Researcher: How can a nanobody cover exposed leucines on a helical surface while satisfying the polar groups around them? The target is an RNA polymerase sigma factor 70 region 4 type 2 domain-containing protein from the Parcubacteria group.

Target: MKVSSTYSTILVEPVLGKLSLAYQEVFTLHHESDLTFAEISAQLGKSINTVKSQYRRALLALQKLLT

Starting nanobody: QVQLVESGGGPVEAGGSLRLSCAASGRTSKLLAMAWFRQAPGKEREFLSVLMIPIDSASIADSVKGRFTMSRDPAKITVYLQMNGLKPEDTAVYYCAAYSPSGGGGRGGLPIIADWGQGTQVTVSS

A model of the two together, with the target as the first chain:
């Protein structure tokens, strides 16, 4: 079977690993476990605003890696 | 996987403009970002722009700032690269990329898959 498109795998741990484990945890719960921000808030005992802020910071770090 | 189809390339005279399009299909519900790159003959692939979809945050490379603008259609998973003031040194194959979580493994990090289109040729004549 021939693959008709190309792809590559990028590990984000080197960039996110420089951030607190809390930022990595929010990203993982949202993207790997498919939790909503409200569900993450309840599971981690954090306000939803803290969860959204930590998620945004994780994505900004990823943006720099992709640039 | 995400499938990408670029279009809008072609010949153009120096000083002219082109708009490239990249339409995404497939597993698009978890897209993190879409990006534009280019590769001129004998050179390494060059980053041009990226849009982080969940937070609506964009970067553009200094080399094209002021001439190129990335945008997206909010109703579709389609991004555009508006290229103005084209120069012969902009001649390259232009590639669209889409970044997604791999969706299952999680081991040894947080893997992200980059899917690439086949590219569209832009040729700027003087």
């Amino acid at each position: 079977m021939k693959v008709s498109s190309t792809y590559s795998t990028i590990l984000v741990e080197p960039v996110l690993g420089k951030l607190s484990l809390a930022y990595q945890e929010v990203f993982t719960l949202h993207h790997e476990s498919d939790l909503t921000f409200a569900e993450i808030s309840a599971q981690l005992g954090k306000s939803i605003n803290t969860v959204k802020s930590q998620y945004r910071r994780a994505l900004l770090a990823l943006q720099k890696l992709l640039t | 996987q995400v499938q990408l189809v670029e279009s809008g390339g072609g010949p153009v005279e120096a000083g002219g403009s082109l708009r490239l399009s990249c339409a995404a299909s497939g597993r698009t519900s978890k897209l993190l970002a879409m990006a534009w790159f280019r590769q001129a003959p004998g050179k390494e692939r060059e980053f041009l722009s990226v849009l982080m979809i969940p937070i609506d945050s964009a970067s553009i490379a200094d080399s094209v700032k002021g001439r190129f603008t990335m945008s997206r259609d909010p109703a579709k998973i389609t991004v555009y690269l508006q290229m103005n003031g084209l120069k012969p040194e902009d001649t390259a194959v232009y590639y669209c990329a889409a970044y997604s979580p791999s969706g299952g493994g999680g081991r040894g990090g947080l893997p992200i898959i980059a899917d690439w289109g086949q590219g569209t040729q832009v040729t700027v004549s003087s």

Modeller: Initially, the binder's CDR2 loop covers target L59, L60 and L62, while CDR3 pairs with the backbone of target S8, I10 and V12. All structures and binding outcomes here are computed, not measured. Numbering is sequential along each chain. Swapped residues are always the binder's, and the residues they touch are the target's. Each step modifies the incumbent, the best design so far.

Researcher: L32 rests on H31, I55 covers R56, L59 and L60, and G109 grazes E13 and E32. What happens with L32F, I55P and G109S?

Modeller: Predicted binding deteriorates sharply. No reliable pose emerges, so contacts cannot explain it, though proline may distort CDR2.

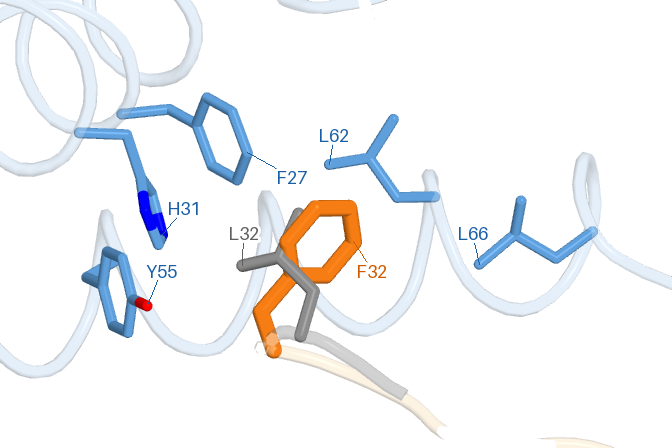
L32F near target F27 and H31, with the old side chain gray, the new one orange and target residues blue. Each close-up shows one of several predicted models, with close polar atoms joined by dashes; only those that persist from model to model count as bonds in the text.

Researcher: S59 hydrogen-bonds to Q63, and P101 touches H31. Does a variant with I55L, S59N and P101Q bind better or worse?

Modeller: Worse, by prediction. L55 loses R56, N59 merely rests against Q63, and Q101 stays on H31. Binder S57 also loses its Q63 bond, so a looser CDR2 grip is plausible.

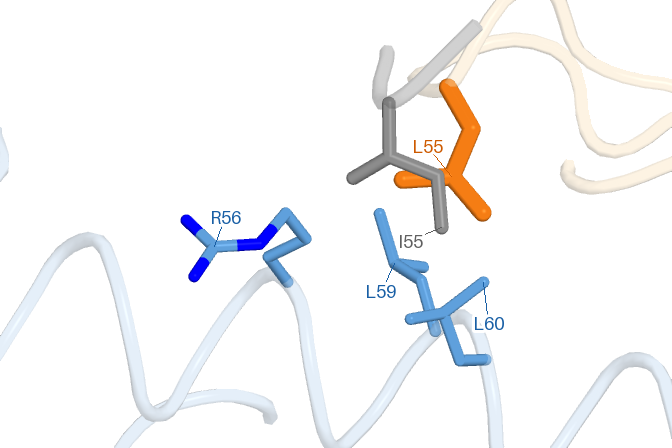
I55L beside target R56, L59 and L60.

Researcher: S57 bonds to Q63, while I112 pairs with I10's backbone and touches V12 and L62. Should S57T, P101F and I112V be avoided?

Modeller: As a set, yes; computed binding drops. T57 reaches L60 and F101 adds F27, but the shorter V112 loses its packing and backbone bond, which may outweigh those gains.

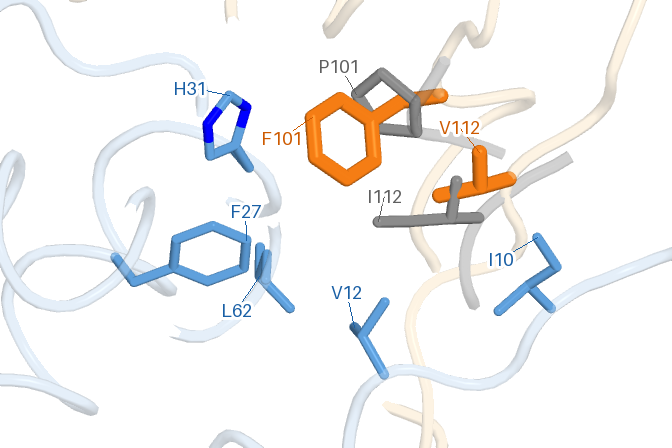
I112V and P101F with target I10, V12, F27, H31 and L62.

Researcher: G103 has no steady partner. How do S57T, P101F and G103R affect recognition?

Modeller: Predicted recognition suffers. T57 bonds to R56, F101 covers F27 and H31, and R103 finds nothing. The pose shifts, perhaps at a cost: binder L32 leaves H31, and binder S59 loses its Q63 bond.

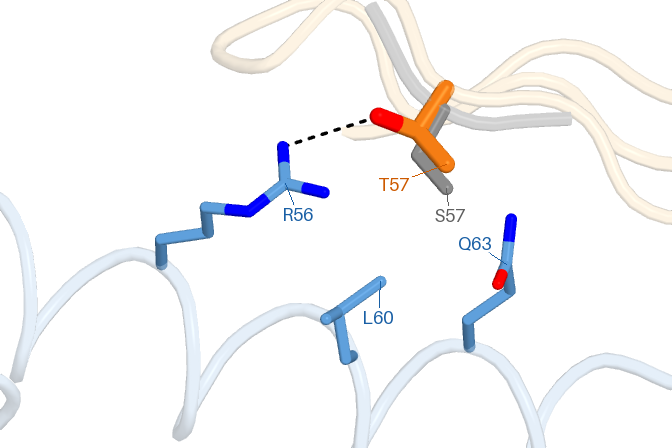
S57T among target R56, L60 and Q63.

Researcher: I113 only brushes S8 and T9, beside I112's backbone pairing. Are P101L, I112L and I113Y an improvement?

Modeller: Yes, a predicted improvement, and the new incumbent. In a shifted pose, L101 covers F27 and H31, L112 and Y113 both meet L66, and Y113 bonds to its backbone. Burying that leucine may repay the lost I10 pairing and the lost salt bridge from binder K30 to D34, though no swap earns sole credit.

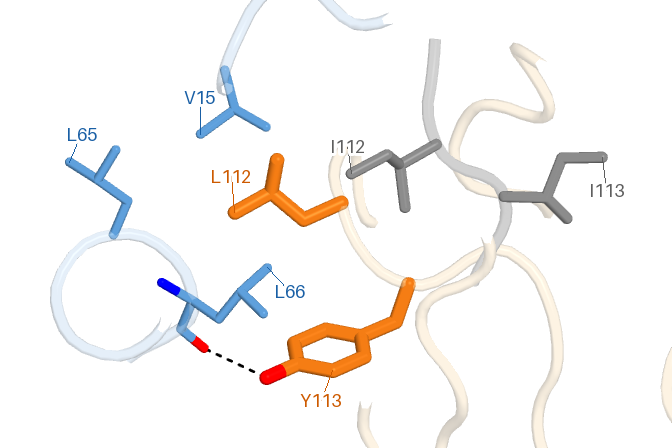
I112L and I113Y near target V15, L65 and L66, with the old binder laid onto the new pose.

Researcher: Now Y99 touches L66, S102's backbone bonds to E13, and D56 has no steady contact. What happens with D56N, Y99F and S102G?

Modeller: Binding is expected to stay level, so the incumbent stands. F99 adds E13 and V15, G102 keeps the bond, and N56 remains free. The extra packing brings no evident benefit here.

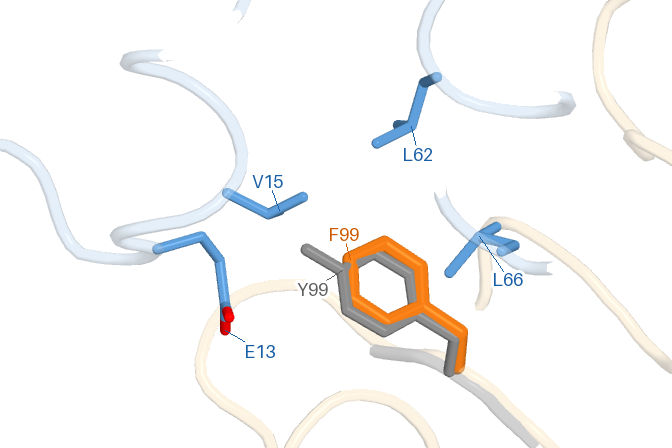
Y99F among target E13, V15, L62 and L66.

Researcher: S57 holds Q63, while L112 and Y113 hold L66. Is binding better or worse with S57T, L112V and Y113I?

Modeller: Worse; modelled binding drops. The pose moves and T57 gains R56 and L60, but V112 only skims the target and I113 has no steady partner. Releasing L66 is the likely cost.

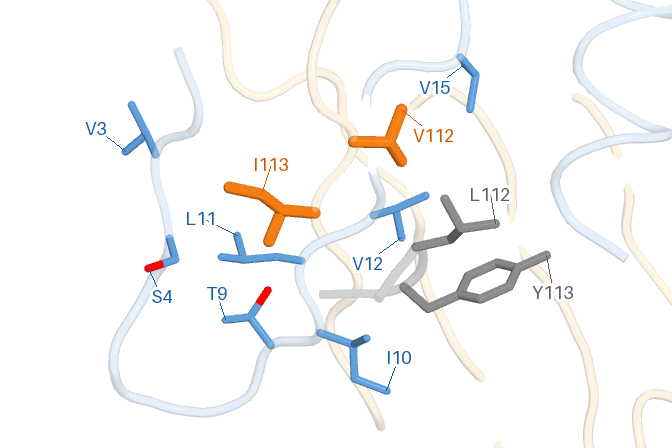
L112V and Y113I near target T9, I10, L11 and V12, with the old binder laid onto the new pose.

Researcher: L32 currently lies against F27 and L59, Y99 against L66, and L110 is unengaged. Should L32I, Y99F and L110A be avoided?

Modeller: No, they boost predicted binding and are carried forward. I32 covers F27 and H31, F99 adds E13 and V15, and A110 stays free. Binder K30 also bonds to H31's backbone. Since Y99F appeared in a neutral set, the gain may involve isoleucine's fit or the removal of an idle leucine.

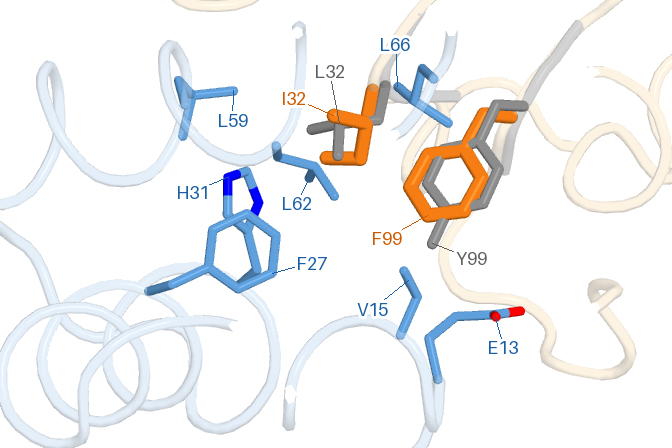
Y99F and L32I with target E13, V15, F27, H31 and L66.

Researcher: L101 covers F27 and H31, and L112 covers V15 and L66. How do D56N, L101V and L112I affect recognition?

Modeller: Predicted recognition looks essentially the same, and the incumbent stays. N56 remains free, V101 adds E32, and I112 makes only glancing contact. Small gains and losses may cancel.

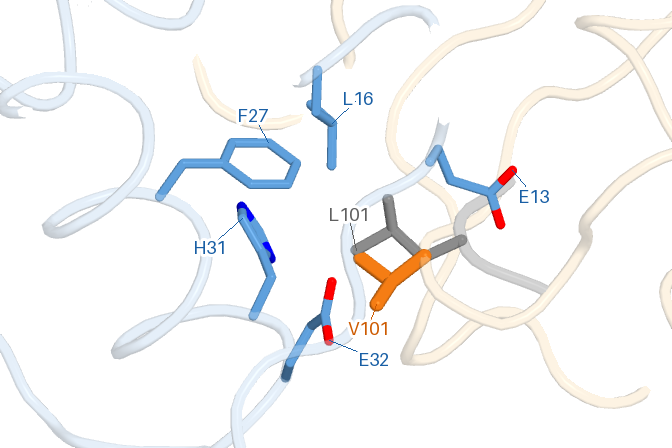
L101V beside target F27, H31 and E32.

Researcher: K30 bonds to H31's backbone, V50 grazes Q63, L66 and T67, and I55 spans R56, L59 and L60. Are K30R, V50F and I55R an improvement?

Modeller: No, a large predicted regression. R30 and F50 gain contacts, but R55 trades R56 for Q63, and the shifted pose pulls binder M52 off L66 and binder P54 off Y55. Bulk at 50, or positive charge near target R56, may unseat CDR2.

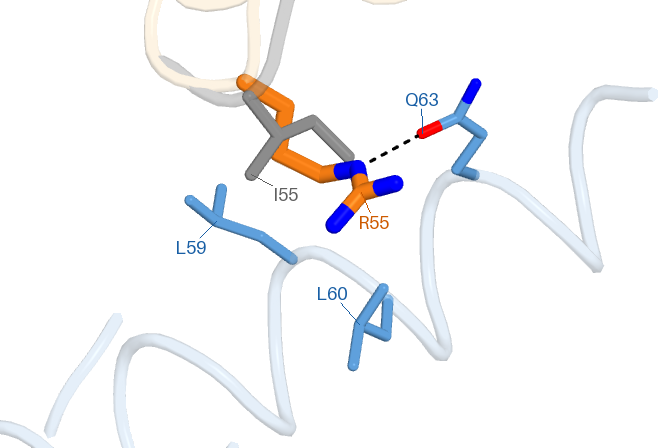
I55R near target L59, L60 and Q63, with the old binder laid onto the new pose.

Researcher: M52 nestles among L59, L62, Q63 and L66, Y113 holds L66, and G109 is free. What happens with M52Q, G109Y and Y113E?

Modeller: Computed binding deteriorates greatly, with no dependable pose to interpret. Polar replacements at 52 and 113 would plausibly suit those leucines poorly.

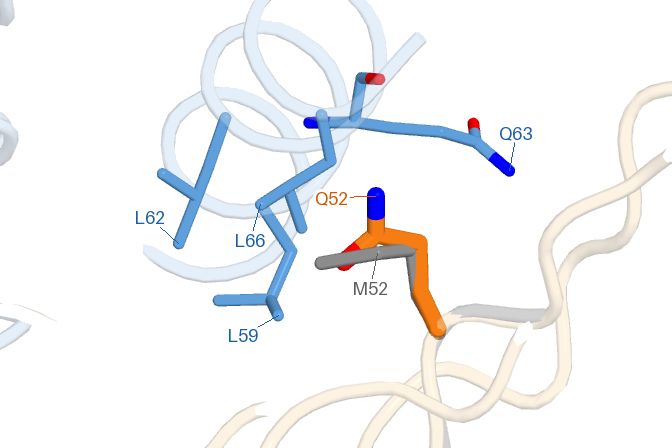
M52Q among target L59, L62, Q63 and L66, with the variant laid onto the earlier pose.

Researcher: F99 touches E13, V15 and L66, G105 brushes E13, and I55 still reaches R56. Is binding better or worse with I55F, F99S and G105L?

Modeller: Far worse, by prediction. As the pose shifts, F55 exchanges R56 for Q63, L105 finds E32, and S99 loses steady contact. Serine probably leaves the ring's hydrophobic patch uncovered.

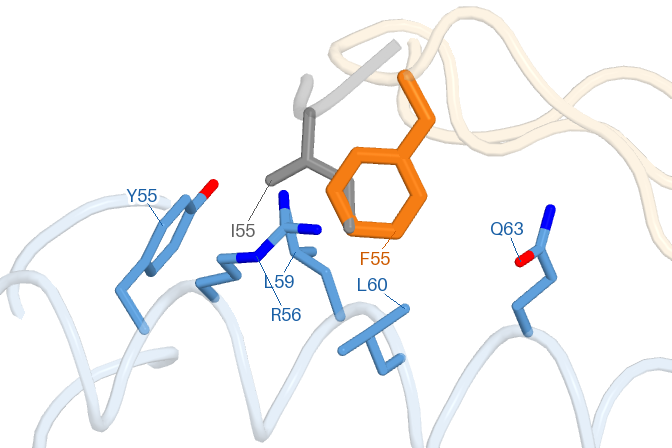
I55F beside target R56, L59, L60 and Q63.

Researcher: S57 bonds to Q63, F99 covers V15, and L101 covers F27 and H31. Should S57F, F99H and L101Y be avoided?

Modeller: Yes, predicted binding drops steeply. F57 lies on L60 and Q63 without hydrogen bonds, H99 touches V12 and L66, and Y101 adds E32. The larger rings at 57 and 101 may drive the accompanying shift, which takes binder L112 off V15.

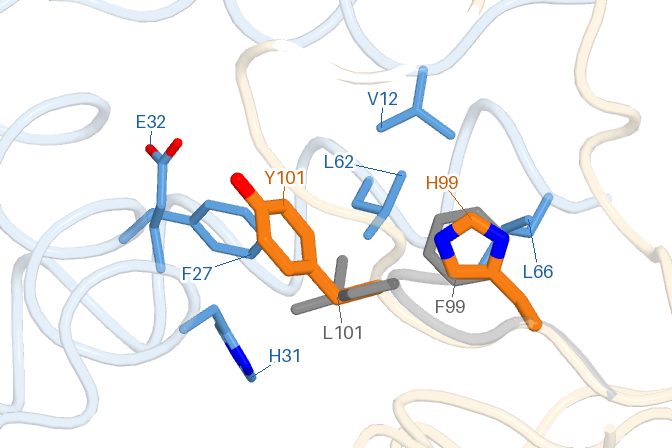
L101Y and F99H near target V12, F27, H31 and L66, with the old binder laid onto the new pose.

Researcher: I55 reaches across to L60, S100 grazes E13, and Y113 bonds to L66. How do I55V, S100D and Y113Q affect recognition?

Modeller: Modelled recognition suffers badly. V55 loses L60, D100 has no partner, and Q113 turns to T9 in an altered pose. Losing the tyrosine may matter, as may repulsion between binder D100 and target E13.

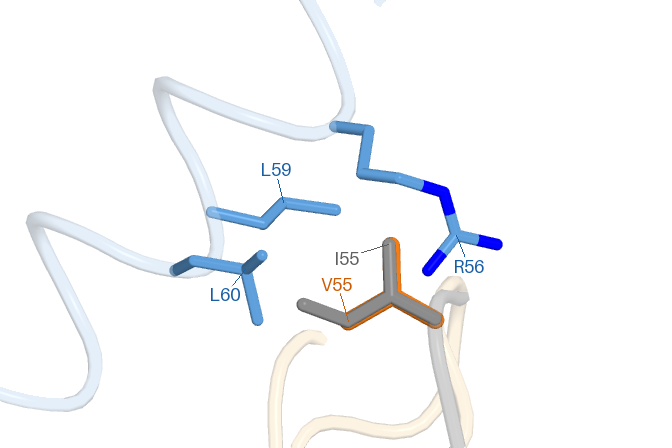
I55V beside target R56, L59 and L60, with the old binder laid onto the new pose.

Researcher: G105 skims E13, while L112 and Y113 share L66. Are G105N, L112I and Y113M an improvement?

Modeller: No, a large computed regression. N105 grazes E32, I112 resumes the starting backbone pairing with I10, and M113 settles on S8 and T9. Because L112I appeared in a neutral set, losing tyrosine is the stronger suspect.

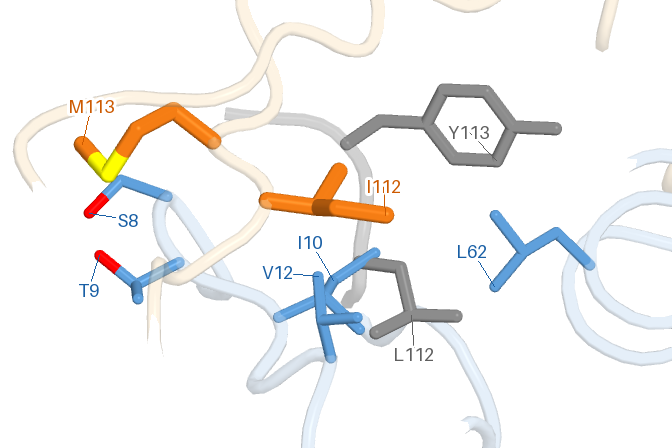
L112I and Y113M near target S8, T9, I10 and V12, with the old binder laid onto the new pose.

Researcher: K30 bonds to H31's backbone, S57 bonds to Q63, and S102 now lacks a steady partner. What happens with K30R, S57A and S102G?

Modeller: Binding is predicted to improve, making this the incumbent. R30 keeps the H31 bond and adds a salt bridge with E32, A57 retains the backbone bond to Q63, and G102's backbone bonds to E13. Charge pairing and glycine's flexibility may help, although K30R and S102G each appeared earlier in sets that brought no gain.

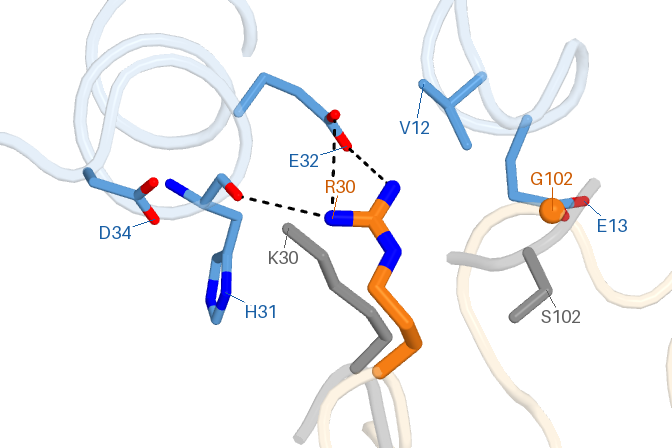
K30R and S102G with target E13, H31, E32 and D34.

Researcher: A33 brushes L66, A58 brushes Q63, and M52 sits among the leucines. Is binding better or worse with A33L, M52F and A58T?

Modeller: Much worse, in prediction. No trustworthy pose shows why, but three larger side chains could overcrowd this helix face.

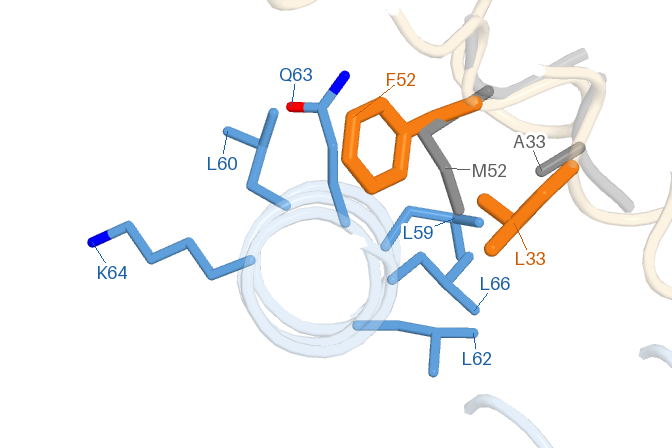
M52F and A33L near target L59, L62, Q63 and L66, with the variant laid onto the earlier pose.

Researcher: R30 holds H31 and E32, V50 meets Q63, and L101 covers F27 and H31. Should R30Y, V50L and L101Y be avoided?

Modeller: Yes, expected binding falls heavily. L50 adds L66 and T67, and Y101 adds L16 and a bond to E32, but Y30 disengages and binder M52 slips off L66. The lost salt bridge and displaced pose probably outweigh the new contacts.

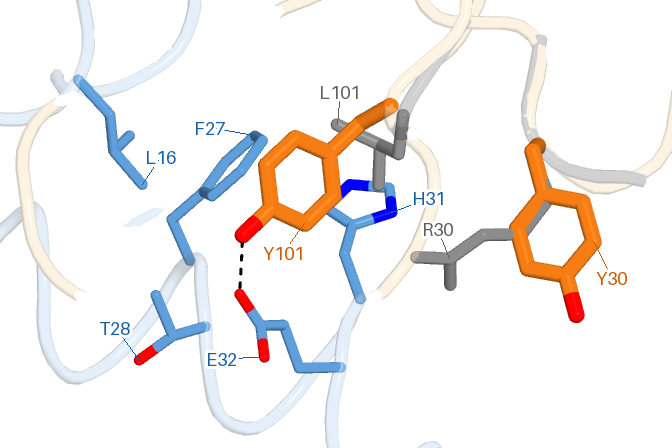
L101Y and R30Y near target L16, F27, H31 and E32, with the old binder laid onto the new pose.

Researcher: Which design comes out best?

Modeller: The incumbent carrying K30R, L32I, S57A, Y99F, P101L, S102G, L110A, I112L and I113Y. It is predicted to bind far better than the start, with a confidently modelled interface.

Final sequence: QVQLVESGGGPVEAGGSLRLSCAASGRTSRLIAMAWFRQAPGKEREFLSVLMIPIDAASIADSVKGRFTMSRDPAKITVYLQMNGLKPEDTAVYYCAAFSLGGGGGRGGAPLYADWGQGTQVTVSS

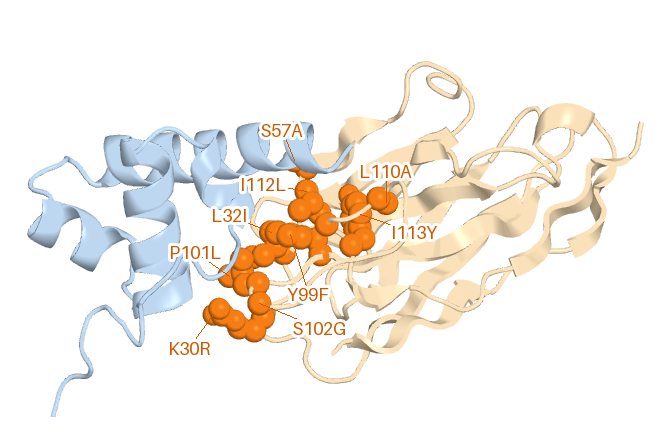
The whole final complex, with the target pale blue, the binder pale orange and side chains that differ from the start as orange spheres.

Researcher: What does this target want from a binder?

Modeller: The predictions favor closely fitted hydrophobic cover. Binder M52, P54 and I55 lie along the target helix from Y55 to L66. Binder F99 and L112 cover target V15 and L66, and Y113 offers L66 both a ring and a hydrogen bond. A moderate aliphatic residue at binder 101 suits target F27 and H31. Around the rim, the favored choices are arginine at 30 for target E32, a small residue at 57 whose backbone reaches target Q63, and glycine at 102 for target E13.

The predictions disfavor extra bulk at binder 50 or 57, aromatics at 101, polar residues at 99, and replacing M52, I55 or Y113. Because swaps always come in groups, each preference is an inference. Added contacts often fail to compensate when the binder loosens its hold on the leucine-rich helix.